Designing an antibody Fv against a bacterial Tail X family protein

The target is a bacterial Tail X family protein, with the sequence: MIIYTTKDGDMLDHICWKHYGTESAVPEVLEANPGLVDLGAVLEAGVEIILPEIATPEPDQGTSLWD

The starting Fv, numbered sequentially along each chain, is: VH: QVQLQESGPGLVKPSETLSLTCTVSGGSVSEDRTDWGWIRQPPGKGLEWIGSIYSSGSTYYNPSLKSRVTISVDTSKNQFSLKMNSMTAADTAVYYCARSGLTEIDDGFYEYYGYFDYWGQGTLVTVSS VL: QSALTQPPSVSGAPGQRVAISCTGSSANFGTSLTVHWYQQLPRTAPKLLIYGNNKRASGVPDRFSGSQSGTSASLVITGLQPEDEADYFCQSFDYRSNINVFGTGTKVTVL

Co-folded model of the target and the binder:
Amino acid sequence: MIIYTTKDGDMLDHICWKHYGTESAVPEVLEANPGLVDLGAVLEAGVEIILPEIATPEPDQGTSLWD
Amino acid sequence: QVQLQESGPGLVKPSETLSLTCTVSGGSVSEDRTDWGWIRQPPGKGLEWIGSIYSSGSTYYNPSLKSRVTISVDTSKNQFSLKMNSMTAADTAVYYCARSGLTEIDDGFYEYYGYFDYWGQGTLVTVSS
Amino acid sequence: QSALTQPPSVSGAPGQRVAISCTGSSANFGTSLTVHWYQQLPRTAPKLLIYGNNKRASGVPDRFSGSQSGTSASLVITGLQPEDEADYFCQSFDYRSNINVFGTGTKVTVL
């Protein structure tokens, strides 16, 4: 299980891209982190974000092209 | 050093809710990169992890128990708590609170290292009709 | 049917060597089993002995050591002492299901 601690100016789609290799994980990350969506697109430093294992068959579907 | 102390009722009736509290001393329940867990042990049997809560308030649970378990933090009292609904005789066990944490694996990324370095003394909870 | 299996018991005389195995299912742990070990004296809480397969927790004597290969791990006690008589549990995190898994437990008896 992985947690990311944000830096000033971080954006969730870029964090997902770095960790999962795709921004398509953003909905799953928002679901795992209640209230994260309310913080806006640009995040302050020090926000802790749980990066869940993707429950959908993501390795078998659509996202492997840029991993 | 960090010390953990469980408190709560030792006897619970079937179908009722267990409520336990763990008081943290010698450290803060809000310490960064720390998570707080509940583990139980039926008499004469092995250990079962129930769930954990990160200092940020995010929770994760044993899937077999998830539907009836809630873990929460009270930072003003330096405590974290377990609620478990719909108790049965199979839930009779010694309940432990314990501390774990995360280690940095990349810039800003932390991985749960998965061991419990401090444990409470445990409290026996009996479910009896 | 724990995903981590240990022998129910092992025994040795004082001064001898005992080893406790902990075997993980490859379905749960794949090729990357990281194991931690706990000692539980009678009527006490578990106490961390070894973490990260082979690192001793603070205050643990060097007669306790751990190792890991594939989906199996081992706790070794050399120079067995009467106070080592306890239950020993391995534990790991199953990254596929995001659960903490404890081994089935091993009773060490000092003869």
């Amino acid at each position: 299980m992985i947690i990311y601690t944000t830096k000033d100016g971080d954006m969730l789609d870029h964090i997902c891209w770095k960790h999962y290799g795709t921004e398509s994980a953003v909905p799953e990350v928002l679901e795992a982190n209640p209230g994260l969506v309310d913080l806006g697109a640009v995040l302050e430093a020090g926000v802790e974000i749980i990066l869940p294992e993707i429950a959908t068959p993501e390795p078998d579907q659509g996202t492997s092209l840029w991993d | 050093q960090v010390q953990l102390q469980e408190s709560g009722p030792g006897l619970v009736k079937p179908s009722e809710t267990l409520s336990l509290t763990c008081t943290v001393s010698g450290g803060s329940v809000s310490e960064d990169r720390t998570d707080w867990g509940w583990i139980r042990q039926p008499p004469g049997k092995g250990l079962e992890w129930i769930g954990s809560i990160y200092s940020s308030g995010s929770t994760y649970y044993n899937p077999s128990l998830k539907s009836r378990v809630t873990i929460s933090v009270d930072t003003s009292k330096n405590q974290f708590s377990l609620k478990m609904n719909s108790m049965t005789a199979a839930d009779t066990a010694v309940y432990y609170c314990a501390r774990s944490g995360l280690t940095e694996i990349d810039d800003g990324f932390y991985e749960y290292y998965g061991y419990f370095d401090y444990w409470g003394q445990g409290t026996l909870v009996t479910v009896s009709s | 049917q724990s995903a981590l299996t240990q022998p129910p018991s092992v025994s040795g005389a004082p001064g001898q060597r005992v080893a406790i195995s902990c075997t993980g299912s490859s379905a749960n742990f794949g090729t990357s089993l990281t194991v931690h070990w706990y000692q539980q004296l009678p009527r006490t809480a578990p106490k961390l002995l070894i973490y990260g397969n082979n690192k001793r927790a603070s205050g643990v004597p060097d007669r306790f050591s751990g190792s890991q290969s594939g989906t199996s791990a081992s706790l070794v006690i050399t120079g067995l002492q009467p106070e080592d008589e306890a239950d020993y549990f391995c534990q790991s995190f199953d990254y596929r299901s995001n659960i903490n898994v404890f081994g089935t437990g091993t009773k060490v008896t000092v003869l």

Every structure here is predicted, and every verdict on binding is computed from those structures rather than measured.

The first mutant is H:Y60R + H:D107N + H:F109Y + H:Y110H (H: and L: mark the binder's heavy and light chains; target residues have no prefix). Modelled binding drops sharply against the template, the best design so far. In the template, H:Y60 rests on M1, while CDR-H3 supplies a salt bridge from H:D107 to K7, packing from H:F109 against Y4, K18, H19 and L51, and a backbone hydrogen bond from H:Y110 to I3. The mutant cannot be placed reliably, so the lost charge pair is only one possible cause.

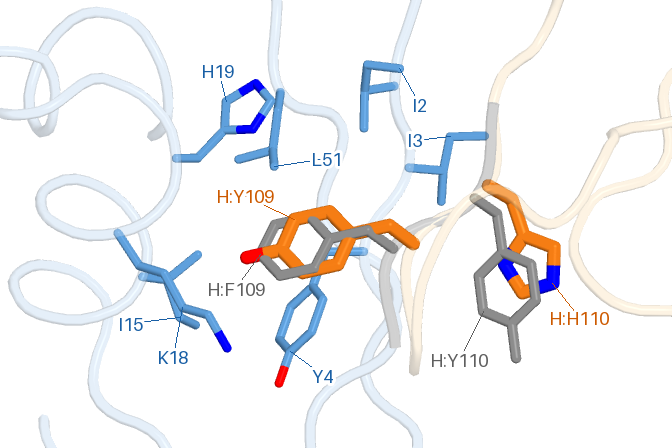
H:F109Y and H:Y110H near I3, Y4, K18, H19 and L51, with old side chains gray, new ones orange and target residues blue. Only one of the repeated predictions is pictured each time, with dashes for its possible hydrogen bonds; the text follows the consensus of the predictions, so the two can differ.

The binder next receives H:L102V + H:F109S, and the predicted outcome is a steep decline. Valine shortens the CDR-H3 side chain that lies against I3, and serine removes the ring at H:109. No dependable binding geometry emerges, plausibly because both replacements withdraw nonpolar surface.

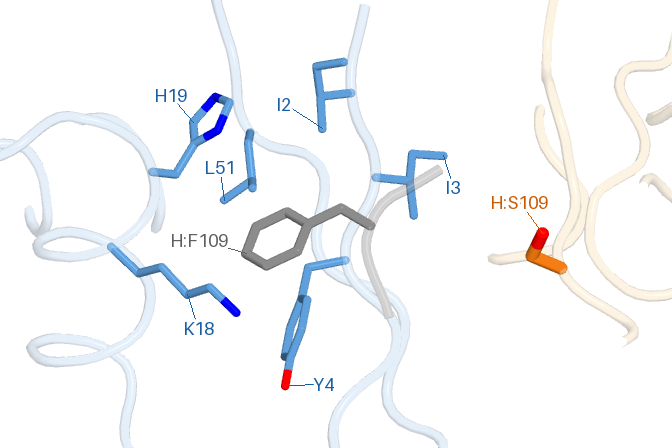
H:F109S laid onto the template's pose, near Y4, K18, H19 and L51.

With H:L102W + H:D107S + H:F109V + H:Y110I in place, the binder is predicted to underperform the template. Serine cannot keep the salt bridge to K7, and valine, though hydrophobic, has less reach than phenylalanine. The residues meeting I3 change shape too. The docking is uncertain and the blame cannot be divided.

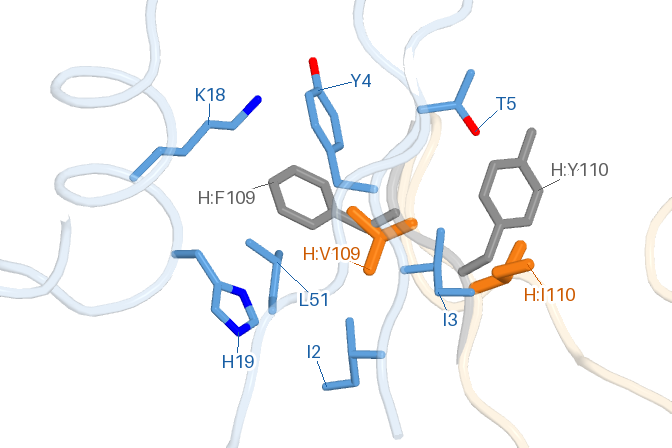
H:F109V and H:Y110I near I3, Y4, K18, H19 and L51.

If H:G108S + L:F93Y + L:Y95W is introduced, binding is expected to weaken greatly. In the template, H:G108 bonds backbone to backbone with T5, and in CDR-L3, L:F93 sits on M1 while L:Y95 grazes M1 and E53. All three grow larger, but without a trustworthy structure the contacts offer no explanation.

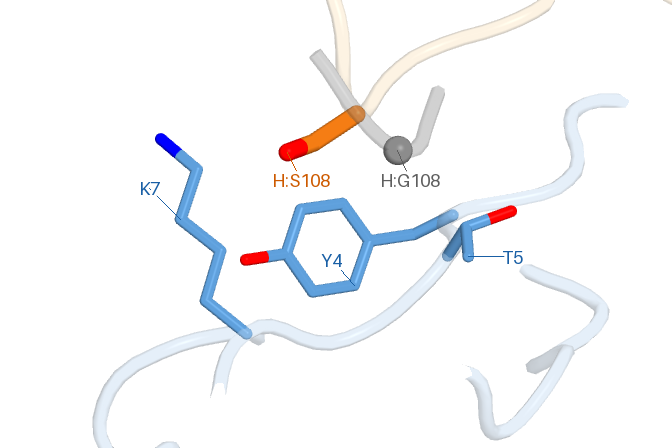
H:G108S near Y4, T5 and K7.

The next mutant carries H:Y54K + H:S58E + L:Y95W + L:N98L; binding drops, per the model. The CDR-H2 replacements put charges where H:Y54 covers M1, I3 and I50 and H:S58 meets I50, which probably suits that nonpolar surface poorly. L:Y95 and L:N98 only brush M1 and E53 beforehand. The mutant's position on the target is unresolved.

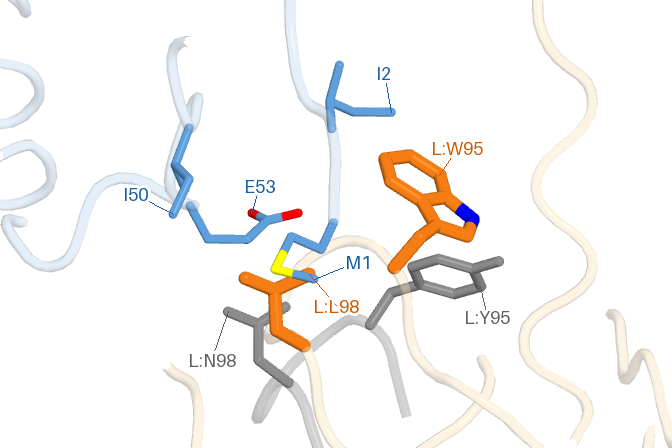
L:Y95W and L:N98L laid onto the template's pose, near M1, I50 and E53.

The binder is changed by H:L102F + H:G108S + L:Y95W. The computed outcome is an improvement, and this becomes the template. H:F102 spans M1 as well as I3, where leucine reaches only I3. H:S108 keeps the backbone bond to T5, adds another hydrogen bond to that backbone and leans on Y4. L:W95 now packs against E53. Broader coverage may explain the gain, though no replacement is isolated. The latter two also appear in the much weaker mutant with L:F93Y, so their company matters.

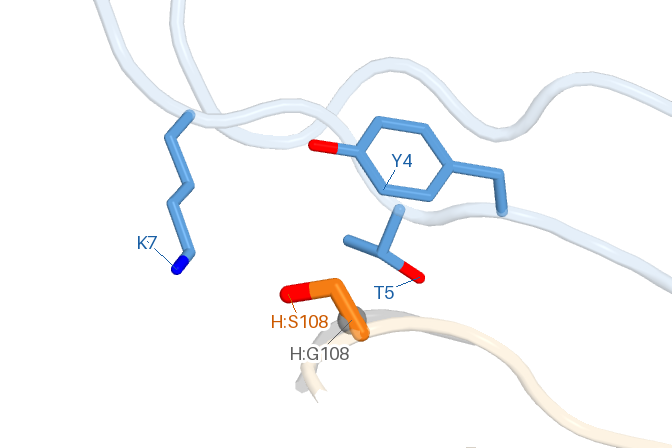
H:G108S beside Y4, T5 and K7.

With H:F102Y + H:E111R, the model ranks the binder below the template. H:R111 leaves the glutamate's place on I2, packs against I3, bonds to its backbone and forms a salt bridge with E48. However, the whole binder shifts. H:Y102 has no lasting hold on M1 or I3, the bridge from H:D107 to K7 breaks, and H:F109 takes over the T5 backbone bond from H:S108. The new charge pair apparently does not repay this slip along the target's strand.

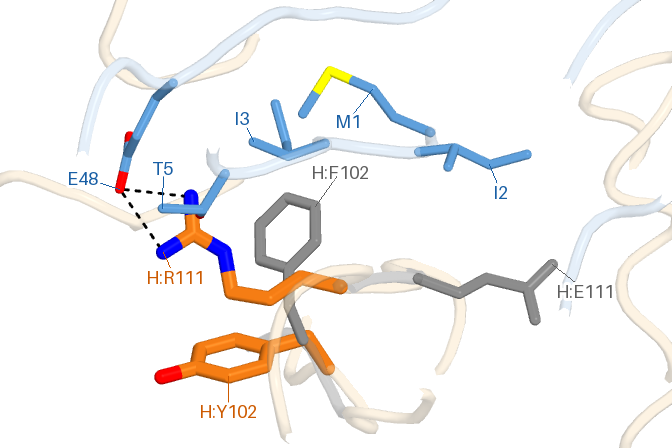
H:E111R and H:F102Y near M1, I2, I3, T5 and E48.

If H:Y54F + H:F102G + H:D106N goes in, predicted binding weakens severely. The template's H:Y54 lies against I3 and E48 and hydrogen-bonds to E48, which the phenylalanine side chain cannot do. Glycine strips the ring from M1 and I3, while H:D106 has no regular contact to lose. The model finds no convincing complex, and either of the first two losses could be responsible.

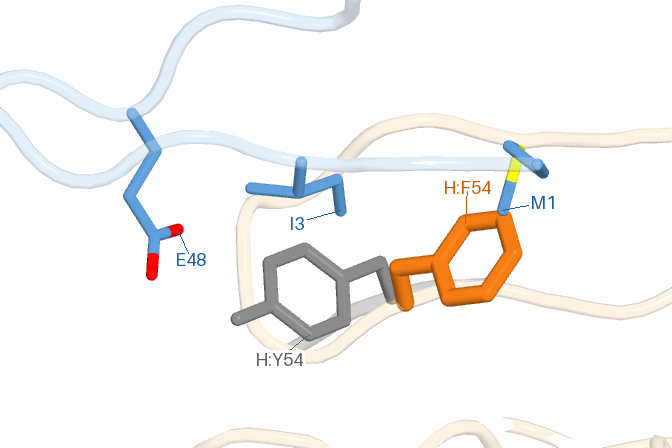
H:Y54F laid onto the template's pose, near M1, I3 and E48.

Under H:Y60F + H:F109E + H:Y112W, modelled binding drops steeply. H:Y60 packs on M1 and H:Y112 pairs with its backbone in the template; both stay aromatic. The harsher change puts a carboxylate where H:F109 meets I2, Y4, K18, H19 and L51. Despite the nearby lysine, no reliable arrangement results. Tyrosine, serine, valine and glutamate here all accompany losses, suggesting a fit specific to phenylalanine, though none is tested alone.

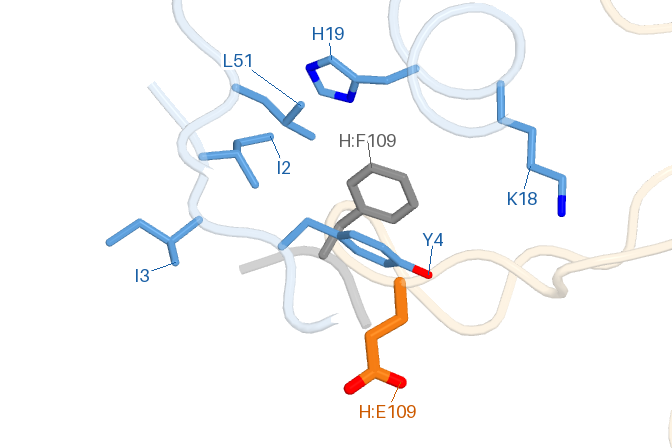
H:F109E near I2, Y4, K18, H19 and L51.

A single change is made in CDR-H1, H:R33Y, and the predicted result is a large decline. The arginine has no persistent target contact, yet the mutant no longer docks with confidence. The contacts do not explain why.

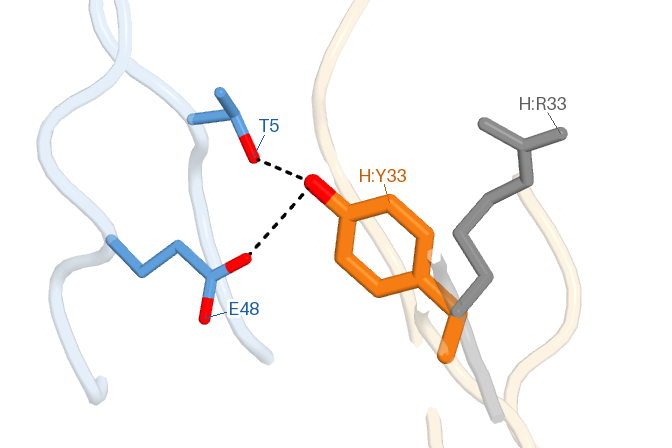
H:R33Y near T5 and E48.

With H:R33Y + L:T31G + L:V35A + L:F93Y in place, the binder is predicted to outbind the template, and replaces it. H:Y33 now hydrogen-bonds to T5, and L:Y93 exchanges packing on M1 for a hydrogen bond to its backbone. The two CDR-L1 positions shrink and make no steady contact before or after. Since H:R33Y alone is strongly unfavorable, something among the light-chain replacements changes the result, perhaps by letting the loops settle differently.

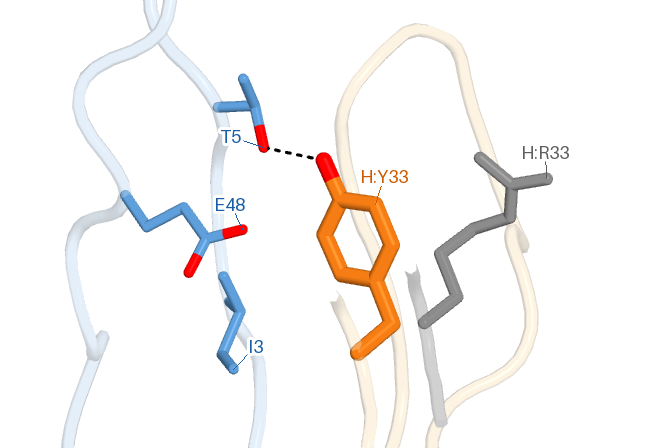
H:R33Y beside I3, T5 and E48.

If H:D32T + H:Y54M + H:S58R + H:F102P is introduced, binding is expected to fall a long way. Threonine removes a negative charge close to E48, which should help in principle. But methionine gives up the tyrosine's hydrogen bond to E48, arginine brings bulk and charge where H:S58 skims A32 and I50, and proline removes the ring over M1 and I3 while constraining CDR-H3. These costs probably dominate, though the binding mode is undetermined.

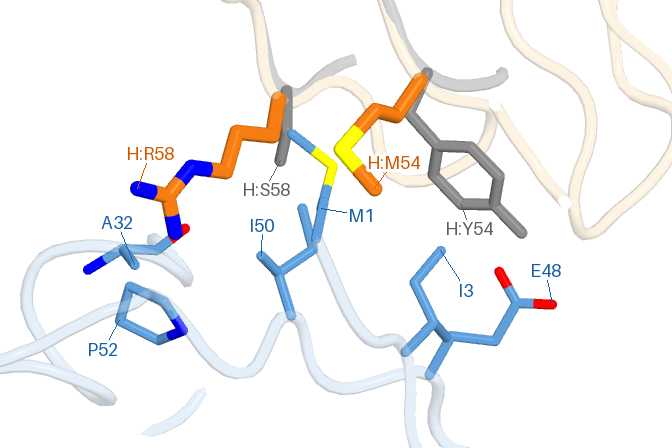
H:Y54M and H:S58R laid onto the template's pose, near I3, A32, E48 and I50.

The next mutant has only H:D35Y, in CDR-H1; binding rises, per the model, and it becomes the template. Neither residue holds a contact with the target, so the effect seems indirect. H:Y33 and H:Y110 gain packing on I3, and H:I105 on I2. Meanwhile H:Y54 leaves I3, H:Y60 leaves M1, and L:Y93 loses its bond to the M1 backbone. The tyrosine may support the loops in a shape that better encloses the target's first strand.

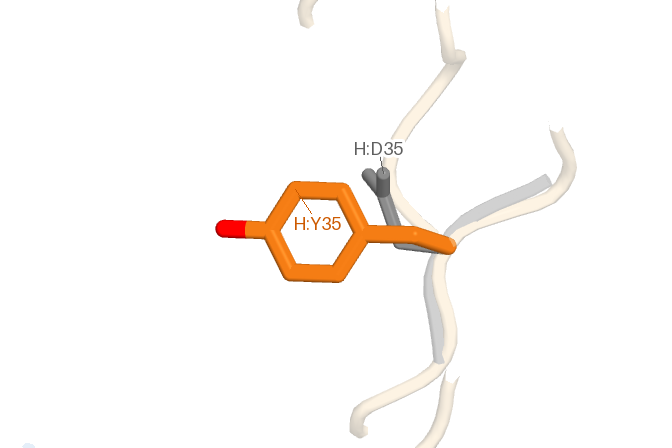
H:D35Y, with the old binder laid onto the new pose and no target residue close enough to draw.

The binder takes H:Y54F by itself, and the computed outcome is a sharp decline. Without its hydroxyl, the ring loses both its hydrogen bond and its packing with E48 and settles on I3 and I50. H:Y110 also loses its packing on I3, although H:S108 gains some on T5. This isolates the hydroxyl, and suggests that anchoring to E48 is worth more than the substitute hydrophobic contacts.

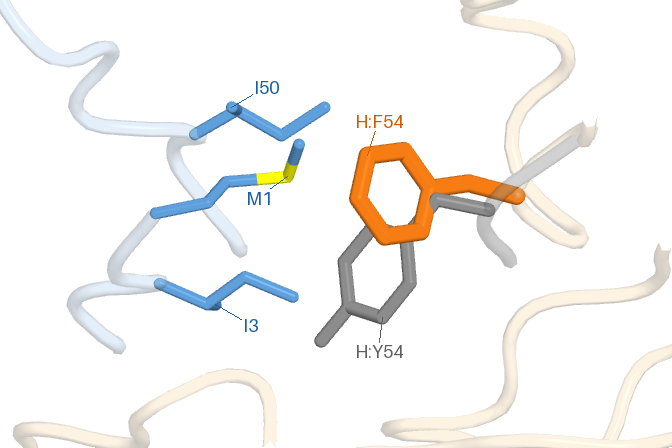
H:Y54F, with the old binder laid onto the new pose, near M1, I3 and I50.

With H:D107H + H:Y110F, the binder falls far short of the template in the prediction. H:H107 only brushes Y4, and the salt bridge to K7 is gone. H:F110 keeps the backbone bond to I3 but no longer packs against it. Asparagine and serine at H:107 also accompany losses, consistent with a need for negative charge, but H:110 changes in every such mutant, so the two effects cannot be separated.

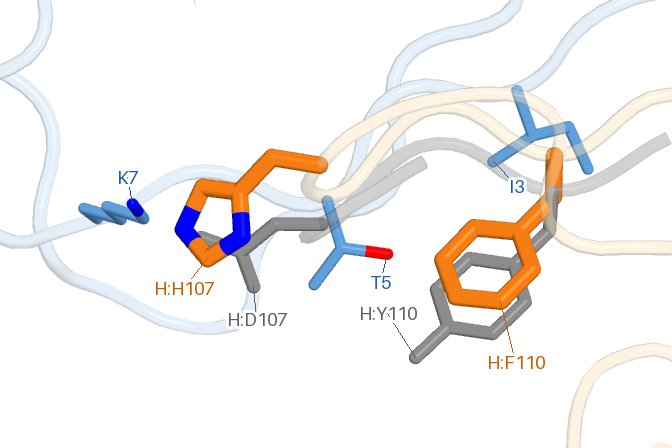
H:Y110F and H:D107H near I3, T5 and K7.

If H:S108F is introduced, modelled binding weakens greatly. The phenylalanine keeps the backbone bond to T5 and the packing on Y4, and even reaches K7, but loses the serine's additional hydrogen bond to T5. The cause may be that lost bond or the strain of fitting a large ring where two backbones run close together.

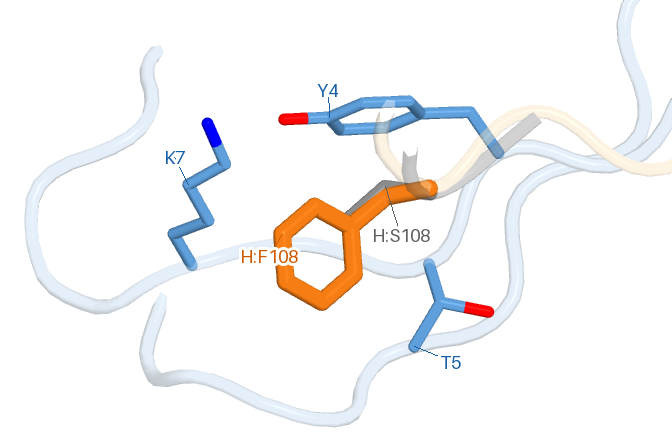
H:S108F beside Y4, T5 and K7.

The next mutant is H:G101S + H:S108G; predicted binding rises, and both replacements are kept. H:101, in CDR-H3, has no steady contact with the target as either residue. The restored H:G108 gives up the Y4 packing and the additional hydrogen bond, retaining just the backbone pairing with T5. The contacts do not explain the gain, which may come from loop conformation. The serine's extra bond is evidently dispensable here, making bulk the likelier trouble with H:F108.

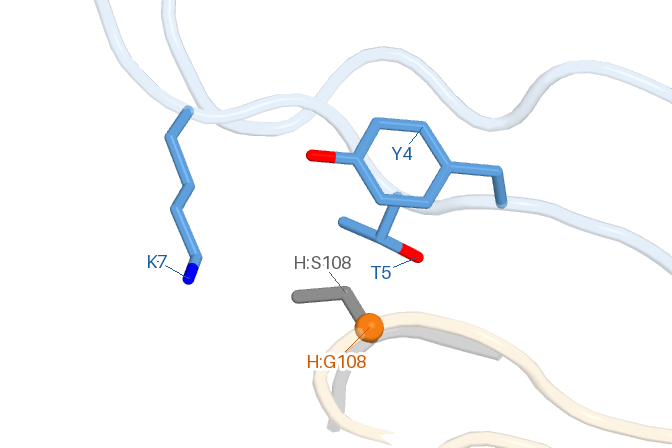
H:S108G beside Y4, T5 and K7.

This mutant is the best design overall, with a confidently modelled interface and predicted binding far better than the start's. It carries H:R33Y + H:D35Y + H:G101S + H:L102F + L:T31G + L:V35A + L:F93Y + L:Y95W, and its sequence is: VH: QVQLQESGPGLVKPSETLSLTCTVSGGSVSEDYTYWGWIRQPPGKGLEWIGSIYSSGSTYYNPSLKSRVTISVDTSKNQFSLKMNSMTAADTAVYYCARSSFTEIDDGFYEYYGYFDYWGQGTLVTVSS VL: QSALTQPPSVSGAPGQRVAISCTGSSANFGGSLTAHWYQQLPRTAPKLLIYGNNKRASGVPDRFSGSQSGTSASLVITGLQPEDEADYFCQSYDWRSNINVFGTGTKVTVL

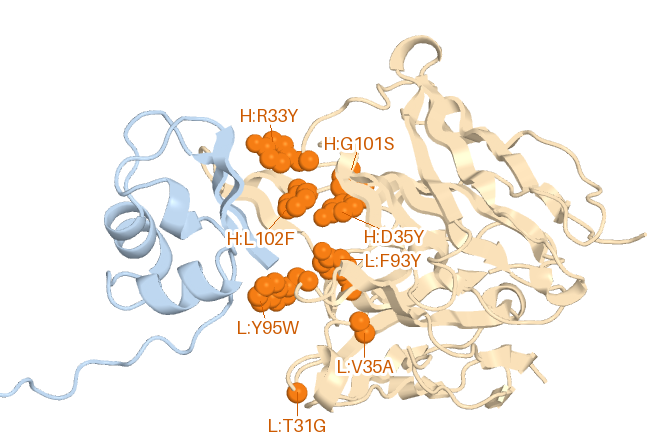
The final complex, with the target pale blue, the binder pale orange and side chains that differ from the start as orange spheres.

The predictions favor a binder whose CDR-H3 runs along the target's first strand, with H:Y112, H:Y110 and H:G108 pairing backbone to backbone with M1, I3 and T5. H:108 should stay small. Around that strand they favor nonpolar cover: H:F102 over M1 and I3, H:Y110 on I3, H:Y112 on M1, and H:I105 alongside H:E111 on I2. H:F109 lies against Y4, K18, H19 and L51, and L:W95 ends up covering M1, A32, I50 and P52.

The favored polar anchors are the H:Y54 hydroxyl on E48, the best supported by a lone replacement, and the H:D107 carboxylate on K7. H:Y33 bonds to T5 and packs on I3 and E48, but should travel with the light-chain replacements that accompany it. H:Y35 is worth keeping although it has no steady contact of its own.

The predictions argue against removing the H:Y54 hydroxyl or putting a bulky ring at H:108. Less firmly, because the evidence comes from combined replacements, they discourage replacing H:F102 or H:F109, neutralizing H:D107, adding charge over the nonpolar I3 and I50 surface, and gaining a salt bridge at the price of shifting the strand pairing.